The target is an N-acetyltransferase from Xenorhabdus, or possibly one domain of it.

Target sequence: MFRTKSFNIHRPVETVPLTRAKSAPNIALAVANARVSMTVREIDAKEACSATNRMMNNTMDSGWKYENPSHFLDDKQQKWNSRYDEALSVFDLVSWNAQRELSESKKKLFFFAAYYQGVPVGILQLTTENGFAEVDYLATHCGIRNCGVLLIEQAVNKSQQLGMQGKIKLRPLQDAIPAYIKMGFIKVPPYLELDPAQTEDKWHYDKVSNRYKYQSC

The binder is a 92-residue minibinder with this starting sequence: MSLSPAEFLELAKKELKEAEKLIDEAIRNDGKRSGLSLEEAYDRAYRMLQELYELAAEALRGNERYFREFRQLVRRFIHRVYSKLRRHRRRR

In silico complex, binder last:
């Protein structure tokens, strides 16, 4: 599952159910300054459990979901709520996998989180296999724009670090395919695959740092 | 024959209960040569959770109350499973 696109910081105001549907108003400022105030880093399984729980219970609580106290939701509100629910499923499944790793005392997975001023706003789970690192899950806070590509950049560089030449793959949700194609992924059914060396217009390799960096044009 | 939200919740309860039974059996049989391994019970529970979330997206579409109930079932299941596993590891 992948969520590269944060929702617009301007909440869909059409038919917004009651003012109680809002929470975390400071997220709008976070979206405006995401790259300046964002820390994206590798985390261990214990921190992955903590970050997903904080997102589910605090940072992205039910106040970010449209409620229908009097009327049914329109199509835009339904799509927003669907993406909200998809993110929660990712947080549950990442939490399951992280807790399993803690229980078995075996490291098989890599986790990455995005933090805005110490507040978790995104999570990515990665496994590795011959020649590619696979992004198992990616979800970001529905109110944060363009956070997902920062997490993908971490996955690319983990692949580079492990000798897989920055290559990654994933099984996309259908509505996320255009965002991944924009990042330079190509269709290799049932996967999308990224080889950053083959997409120099989108991924720059810095020889000094030995890292790839995403360059939107 | 699509599932109603109530039918989906009953399916989810049954599937979670069965997965927990398999984990209980695997814990009892841990270190023995027979029965379902703990790793295999985990893998089955993981796939079951993935499948339930996929079915929920369709069966509970537009029904916030039922989706909240489903998520409570899942979170309680996850909590119970890992509480059992923490106790099991302390004994080893």
């Amino acid at each position: 599952m992948f969520r590269t696109k944060s929702f617009n910081i301007h909440r869909p105001v059409e038919t917004v159910p009651l003012t109680r549907a809002k929470s975390a108003p400071n997220i709008a400022l976070a979206v405006a300054n995401a790259r300046v105030s964002m820390t994206v880093r590798e985390i261990d399984a214990k921190e992955a459990c903590s970050a997903t729980n904080r997102m589910m219970n605090n940072t992205m609580d039910s106040g970010w979901k449209y409620e229908n106290p009097s009327h049914f939701l329109d199509d835009k509100q339904q799509k927003w709520n669907s993406r909200y629910d998809e993110a929660l499923s990712v947080f549950d499944l990442v939490s399951w996998n992280a807790q399993r790793e803690l229980s078995e005392s075996k490291k098989k997975l890599f986790f990455f989180a995005a933090y805005y001023q110490g507040v978790p706003v995104g999570i990515l789970q990665l496994t590795t296999e011959n020649g590619f690192a696979e992004v198992d899950y990616l979800a970001t806070h529905c109110g944060i724009r363009n956070c997902g590509v920062l997490l993908i950049e971490q996955a690319v560089n983990k692949s580079q670090q492990l000798g897989m030449q920055g290559k990654i793959k994933l099984r996309p949700l259908q509505d996320a395919i255009p965002a991944y194609i924009k990042m330079g992924f190509i269709k290799v059914p049932p996967y999308l695959e990224l080889d950053p060396a083959q997409t120099e217009d989108k991924w720059h390799y810095d020889k000094v740092s030995n890292r790839y960096k995403y360059q939107s044009c | 024959m699509s599932l109603s939200p109530a039918e989906f919740l009953e399916l989810a309860k049954k599937e979670l209960k069965e997965a927990e039974k398999l984990i209980d059996e695997a814990i009892r049989n841990d270190g023995k040569r027979s029965g379902l391994s703990l790793e295999e019970a985990y893998d089955r529970a993981y796939r079951m959770l993935q499948e339930l979330y996929e079915l929920a997206a369709e069966a509970l579409r537009g029904n916030e109350r039922y989706f909240r109930e489903f998520r409570q079932l899942v979170r309680r299941f996850i909590h119970r499973v890992y509480s059992k596993l923490r106790r099991h590891r302390r004994r080893r």

The site is mostly helical. Along it the target presents nonpolar L88, L93 and W96 among charged D85, D92 and R100, with Y137 on a strand and K65 and E67 on a loop. The binder meets this surface with its second and third helices. All structures and outcomes here are computed, and none has been tested by experiment.

## Step 1: Y42R/V81L

In the starting design, binder Y42 lies against the target's W96 and R100, and binder V81 also touches W96. With Y42R/V81L, computed binding goes down sharply, and the binder can no longer be placed reliably. An arginine might repel R100, and a larger leucine might crowd W96, but the two effects cannot be separated.

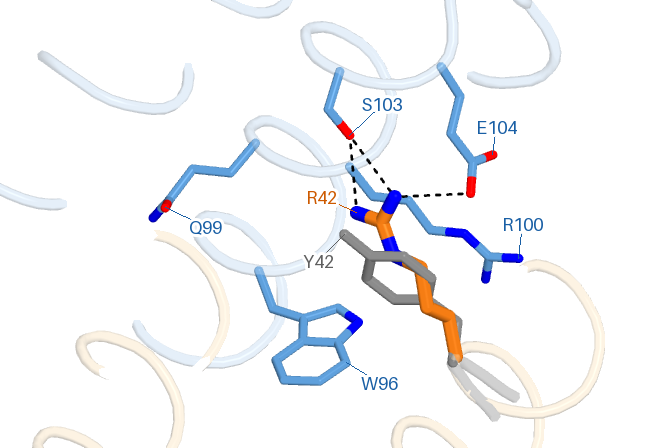
Y42R, with the old side chain in gray, the new one in orange, and target residues W96, Q99, R100, S103 and E104 in blue. Each close-up shows one of several predicted models, with close polar atoms joined by dashes; some don't hold up in repeat predictions, and the text doesn't count them.

## Step 2: Q50K/I78L

Binder Q50 touches target L93 and hydrogen-bonds to Y137, while binder I78 rests on W96. Computed binding goes down a long way with Q50K/I78L. K50 trades its partners for target F2, and L78 touches D92 as well as W96. The lost hydrogen bond may matter, as may leucine's different branching, and the starting design stays in place.

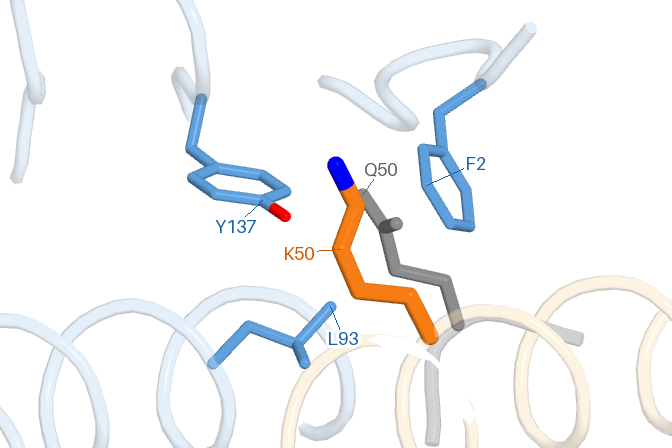
Q50K with target residues F2, L93 and Y137.

## Step 3: L49I/F67E

L49I/F67E changes a binder leucine that contacts target W96 and a phenylalanine that lies against target D85. The result is a steep fall in computed binding, with no dependable bound arrangement. A glutamate near D85 would bring like charges together, and isoleucine may fit the tryptophan less well. Either could be responsible.

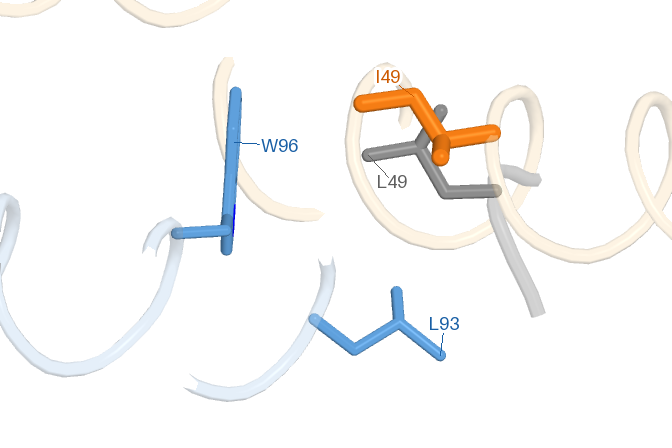
L49I beside the target's L93 and W96.

## Step 4: Y42F/I78L

Y42F removes the hydroxyl from the binder ring touching target W96 and R100, and I78L reshapes another neighbor of W96. Computed binding again goes far down. Both new residues keep the old partners, although binder Y46 loses its hydrogen bond to target N97. The contacts hardly explain so large a loss. I78L is shared with step 2, which makes it a suspect, but it is never tested alone.

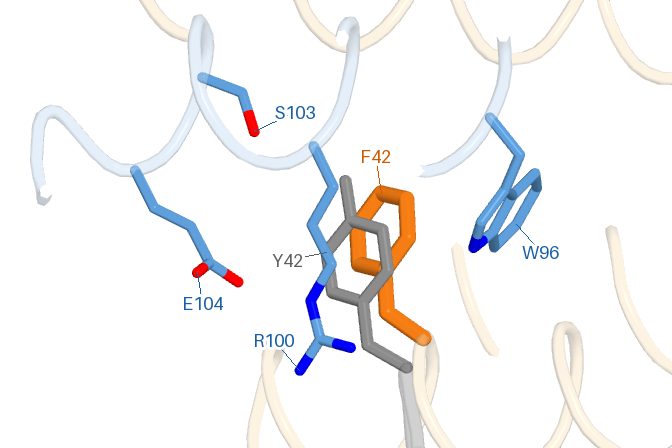
Y42F among target residues W96, R100, S103 and E104.

## Step 5: Q50A/R71G

Q50A shortens the binder glutamine that meets target L93 and Y137. R71G removes a side chain that touches target L88 and forms a salt bridge with D92. Together they send computed binding down heavily. A50 touches only target F2, G71 has no lasting partner, and binder Y46 and Y82 lose hydrogen bonds to target N97 and the W96 backbone, respectively. Stripping these side chains probably loosens the wider interface, and glycine may also weaken the helix.

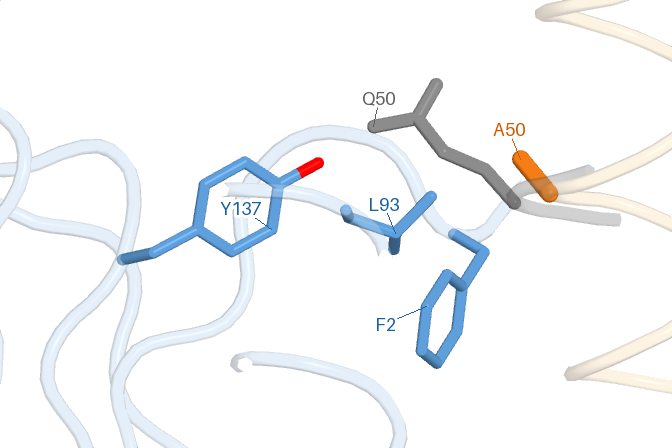
Q50A with the target's F2, L93 and Y137.

## Step 6: R71H

R71H alone replaces the binder arginine that contacts target L88 and D92. Computed binding goes up, and this becomes the best design so far. H71 still lies against L88 and now hydrogen-bonds to D92. Binder E64 gains a hydrogen bond to target N81, and binder I78 reaches D92. A salt bridge is evidently unnecessary here, and the compact ring may serve both partners while letting the helix settle better.

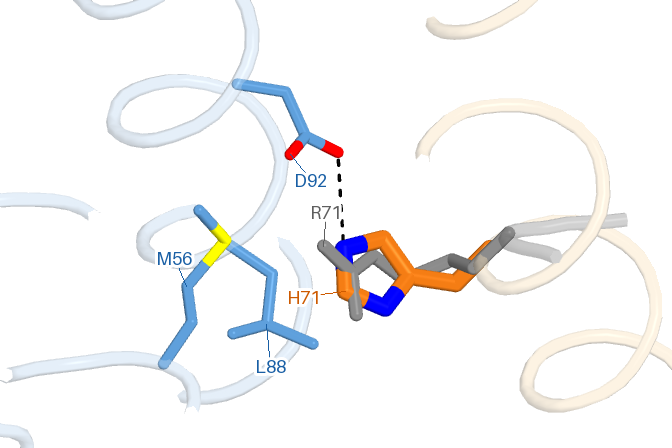
R71H near target residues M56, L88 and D92.

## Step 7: Y42L/I78R

Y42L/I78R replaces the binder tyrosine on target W96 and R100 and the isoleucine on D92 and W96. Against the R71H design, computed binding goes down. L42 retains only W96. R78 hydrogen-bonds to target N53 and S95 and forms a salt bridge with D92, but binder H71 loses its own bond to D92. The arginine may be competing for that aspartate, though the leucine's share is unknown.

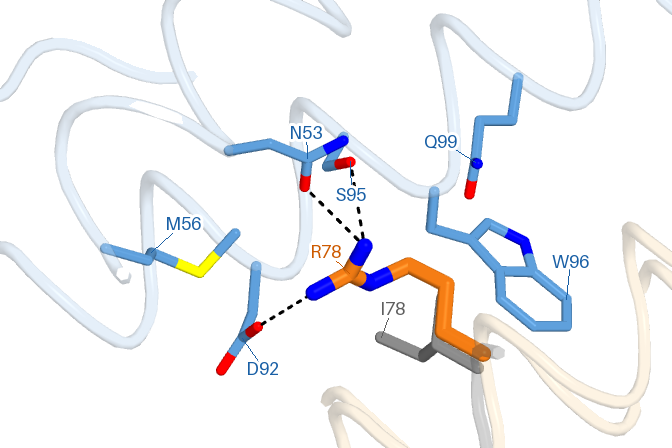
I78R surrounded by target N53, M56, D92, S95, W96 and Q99.

## Step 8: Y42L/E54P

Y42L, at the same contact with target W96 and R100, is now paired with E54P, at a second-helix position that has no persistent contact with the target. Computed binding goes up, and both substitutions are carried forward alongside R71H. L42 touches both W96 and R100, and the backbone of binder E39 gains a hydrogen bond to R100, while binder Q50 leaves target L93. P54 also stays clear of the target. The smaller leucine may allow a closer approach, or proline may adjust the helix, so the gain belongs to the pair.

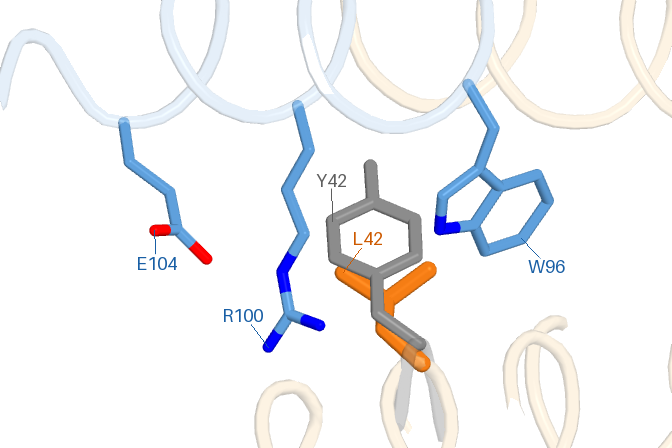
Y42L against target residues W96, R100 and E104.

## Step 9: Y46Q/Y82F

Binder Y46 touches target L93, W96 and N97 and hydrogen-bonds to N97 and Y137. Binder Y82 touches W96, Q99 and R100 and bonds to the W96 backbone. Y46Q/Y82F leaves computed binding about level, and neither substitution is kept. Q46 still touches W96 and forms hydrogen bonds with W96 and R100, while F82 retains the ring's packing. The glutamine's new bonds may offset what is lost with tyrosine.

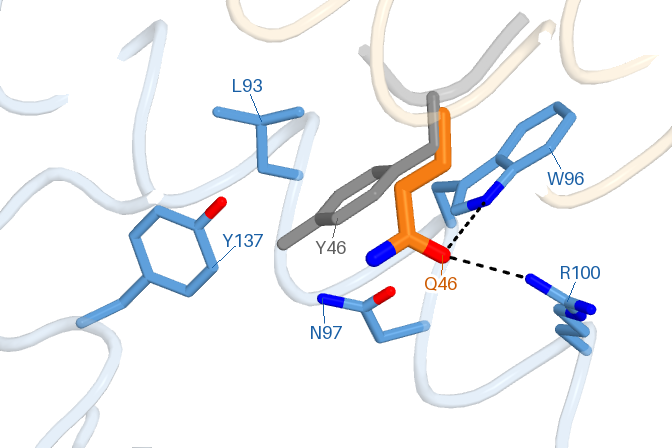
Y46Q with target L93, W96, N97, R100 and Y137.

## Step 10: Y82F

By itself, Y82F removes the binder hydroxyl that bonds to the backbone of target W96. Computed binding holds roughly steady, and the best design so far keeps its tyrosine. F82 still lies against W96, Q99 and R100, so the hydroxyl seems to add little. This also suggests that Y46Q was close to neutral in step 9.

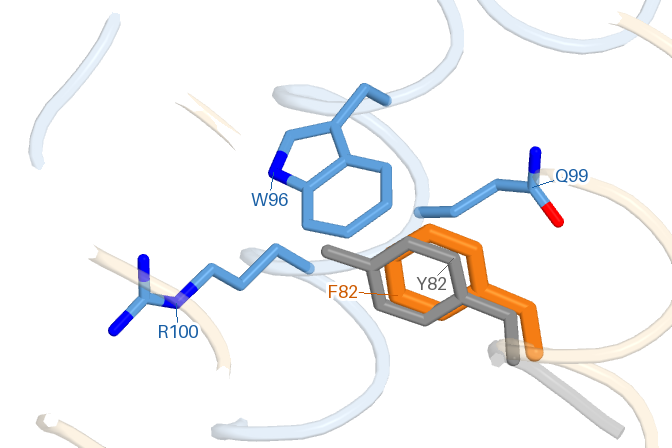
Y82F beside the target's W96, Q99 and R100.

## Step 11: I78R

I78R is the sole substitution here, at the binder isoleucine touching target D92 and W96. Computed binding goes down drastically. R78 again bonds to target N53 and S95, pairs with D92 and touches W96, while binder V74 loses contact with D92. The added polar contacts probably fail to repay the cost of fitting a long, charged side chain where a compact nonpolar one sat. That points to I78R as the likely liability in step 7 too.

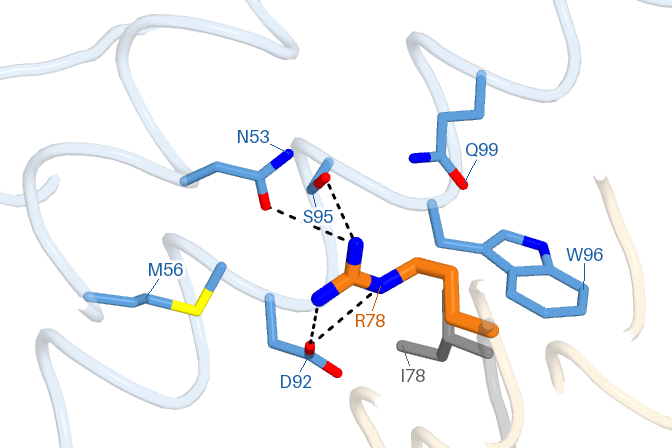
I78R with N53, M56, D92, S95, W96 and Q99 of the target.

## Step 12: A45G/E64N

Binder A45 touches target W96. Binder E64 forms a salt bridge with target K65 and a hydrogen bond with N81, but sits near the like-charged D85. Computed binding is essentially unchanged by A45G/E64N, which is not retained. G45 only grazes W96, and N64 hydrogen-bonds to target K65, E67 and the Y66 backbone. These bonds and relief from repulsion may balance the lost contacts.

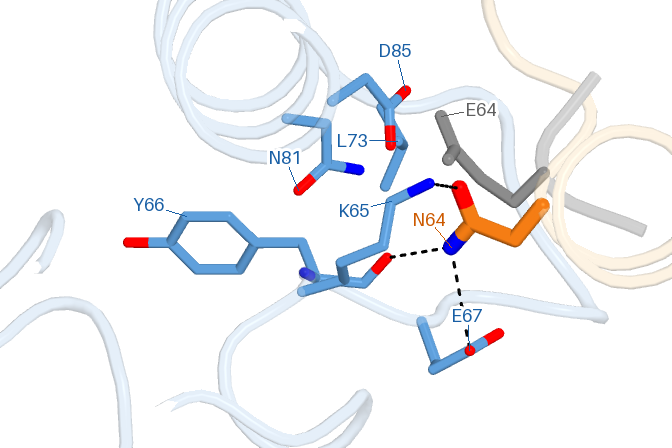
E64N near target K65, Y66, E67, L73, N81 and D85.

## Step 13: L49Q

L49Q puts a polar amide in place of the binder leucine lying against target W96. This single substitution takes computed binding far down and leaves the binder without a credible docked position. Glutamine is similar in size, so the likely cause is the loss of a nonpolar surface against the tryptophan.

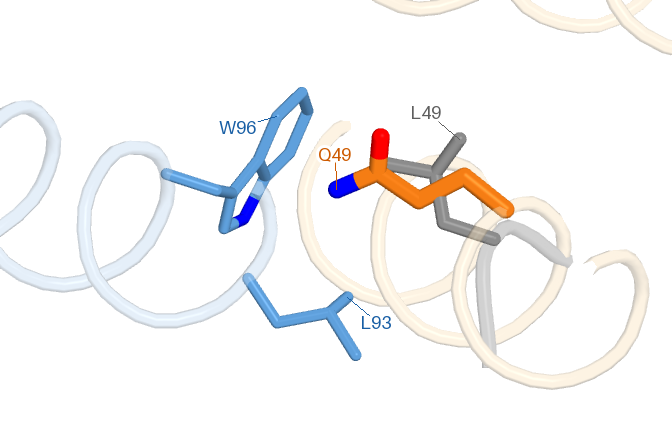
L49Q laid onto the earlier design's pose, with target L93 and W96.

## Step 14: L42A/Y46F

L42A trims the binder's contact with target W96 and R100, and Y46F removes the hydroxyl from the residue bonding to N97 and Y137. Computed binding goes down. A42 scarcely reaches its partners, while F46 touches L93, W96, N97 and Y137 without hydrogen bonds. Binder Y82 also loses its bond to the W96 backbone. Reduced packing at position 42 and the lack of any polar group at 46 are both plausible causes.

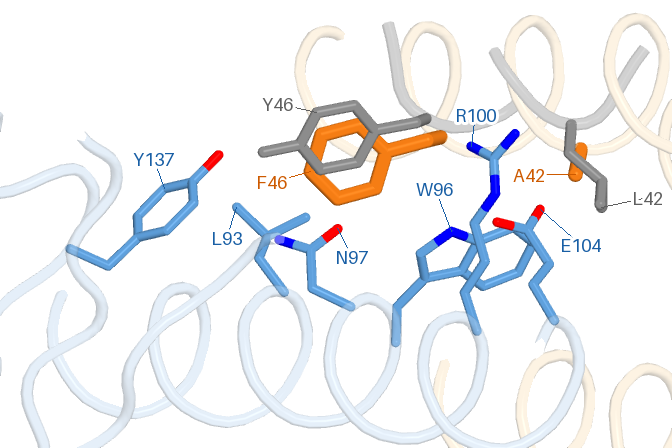
Y46F and L42A with target L93, W96, N97, R100, E104 and Y137.

## Step 15: Y46D/E64I

Y46D/E64I replaces the binder tyrosine spanning target L93, W96, N97 and Y137, and the glutamate bound to K65 and N81. A large drop in computed binding follows. D46 makes only a hydrogen bond to W96, I64 rests on target K65 and L73, and binder Q50 loses its bond to Y137. Aspartate may be too short and too charged for a place where glutamine was tolerated, and isoleucine cannot supply the polar bonds that glutamate or asparagine made.

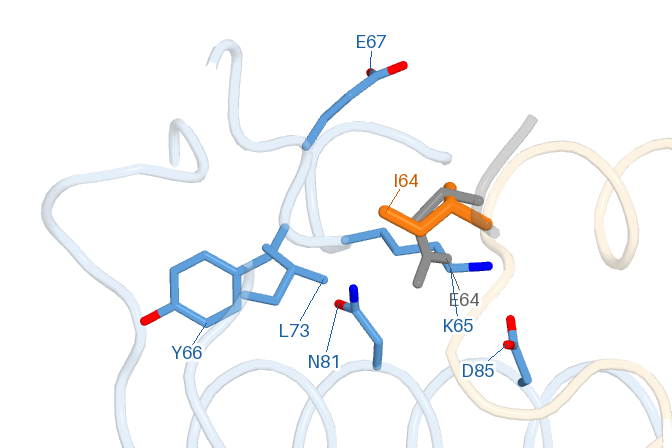
E64I among target residues K65, Y66, E67, L73, N81 and D85.

## Step 16: E39S

E39S changes a binder residue that hydrogen-bonds to target R100 through its backbone. Computed binding stays about the same, so the substitution is not adopted. S39 keeps the backbone bond and adds another to R100. The side chain seems to matter little, as expected for a contact made by the main chain.

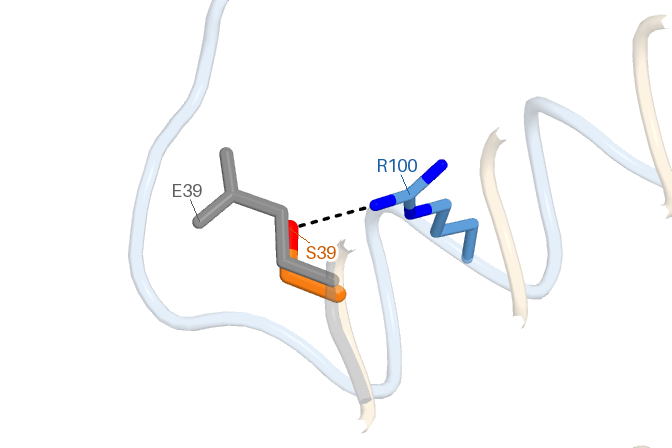
E39S next to the target's R100.

## The resulting design

The best design overall comes from step 8 and carries Y42L/E54P/R71H. Its computed binding is far above that of the start, and its interface is predicted with confidence.

Final sequence: MSLSPAEFLELAKKELKEAEKLIDEAIRNDGKRSGLSLEEALDRAYRMLQELYPLAAEALRGNERYFREFHQLVRRFIHRVYSKLRRHRRRR

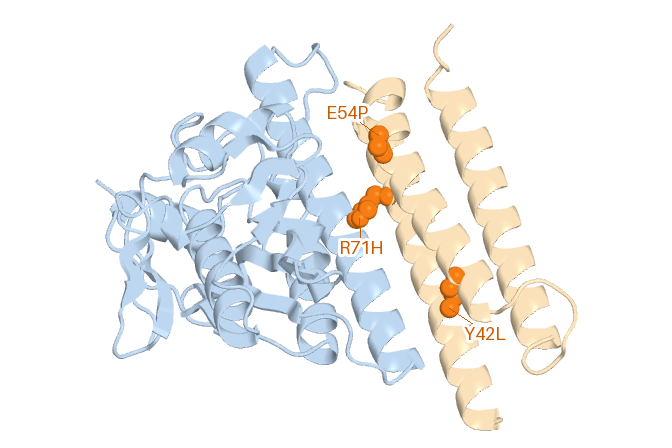
The final complex, with the target in pale blue, the binder in pale orange and the side chains that differ from the start as orange spheres.

## What the target wants

The predictions favor a close, largely nonpolar enclosure of target W96, built from binder L42, A45, Y46, L49, F77, I78, V81 and Y82. The clearest preferences are for leucine over glutamine at position 49 and isoleucine over arginine at 78. Leucine suits position 42, at least together with P54. Position 82 accepts either tyrosine or phenylalanine, and 46 appears to suit a polar side chain with enough reach, such as tyrosine or glutamine.

Around this core, the predictions favor histidine at binder position 71, against target L88 and D92. The best design also keeps binder Y53 bonded to target D92, D43 paired with R100, and Q50 bonded to Y137. Positions 39 and 64 look more flexible, accepting serine and asparagine respectively, the latter tested only with A45G.

The main things to avoid are an amide at binder position 49 and arginine at 78. Paired substitutions also advise caution with leucine at 78, acids at 46 or 67, and very small residues at 42, 50 or 71. Extra hydrogen bonds and salt bridges do not reliably raise computed binding when they come at the expense of the nonpolar fit around W96.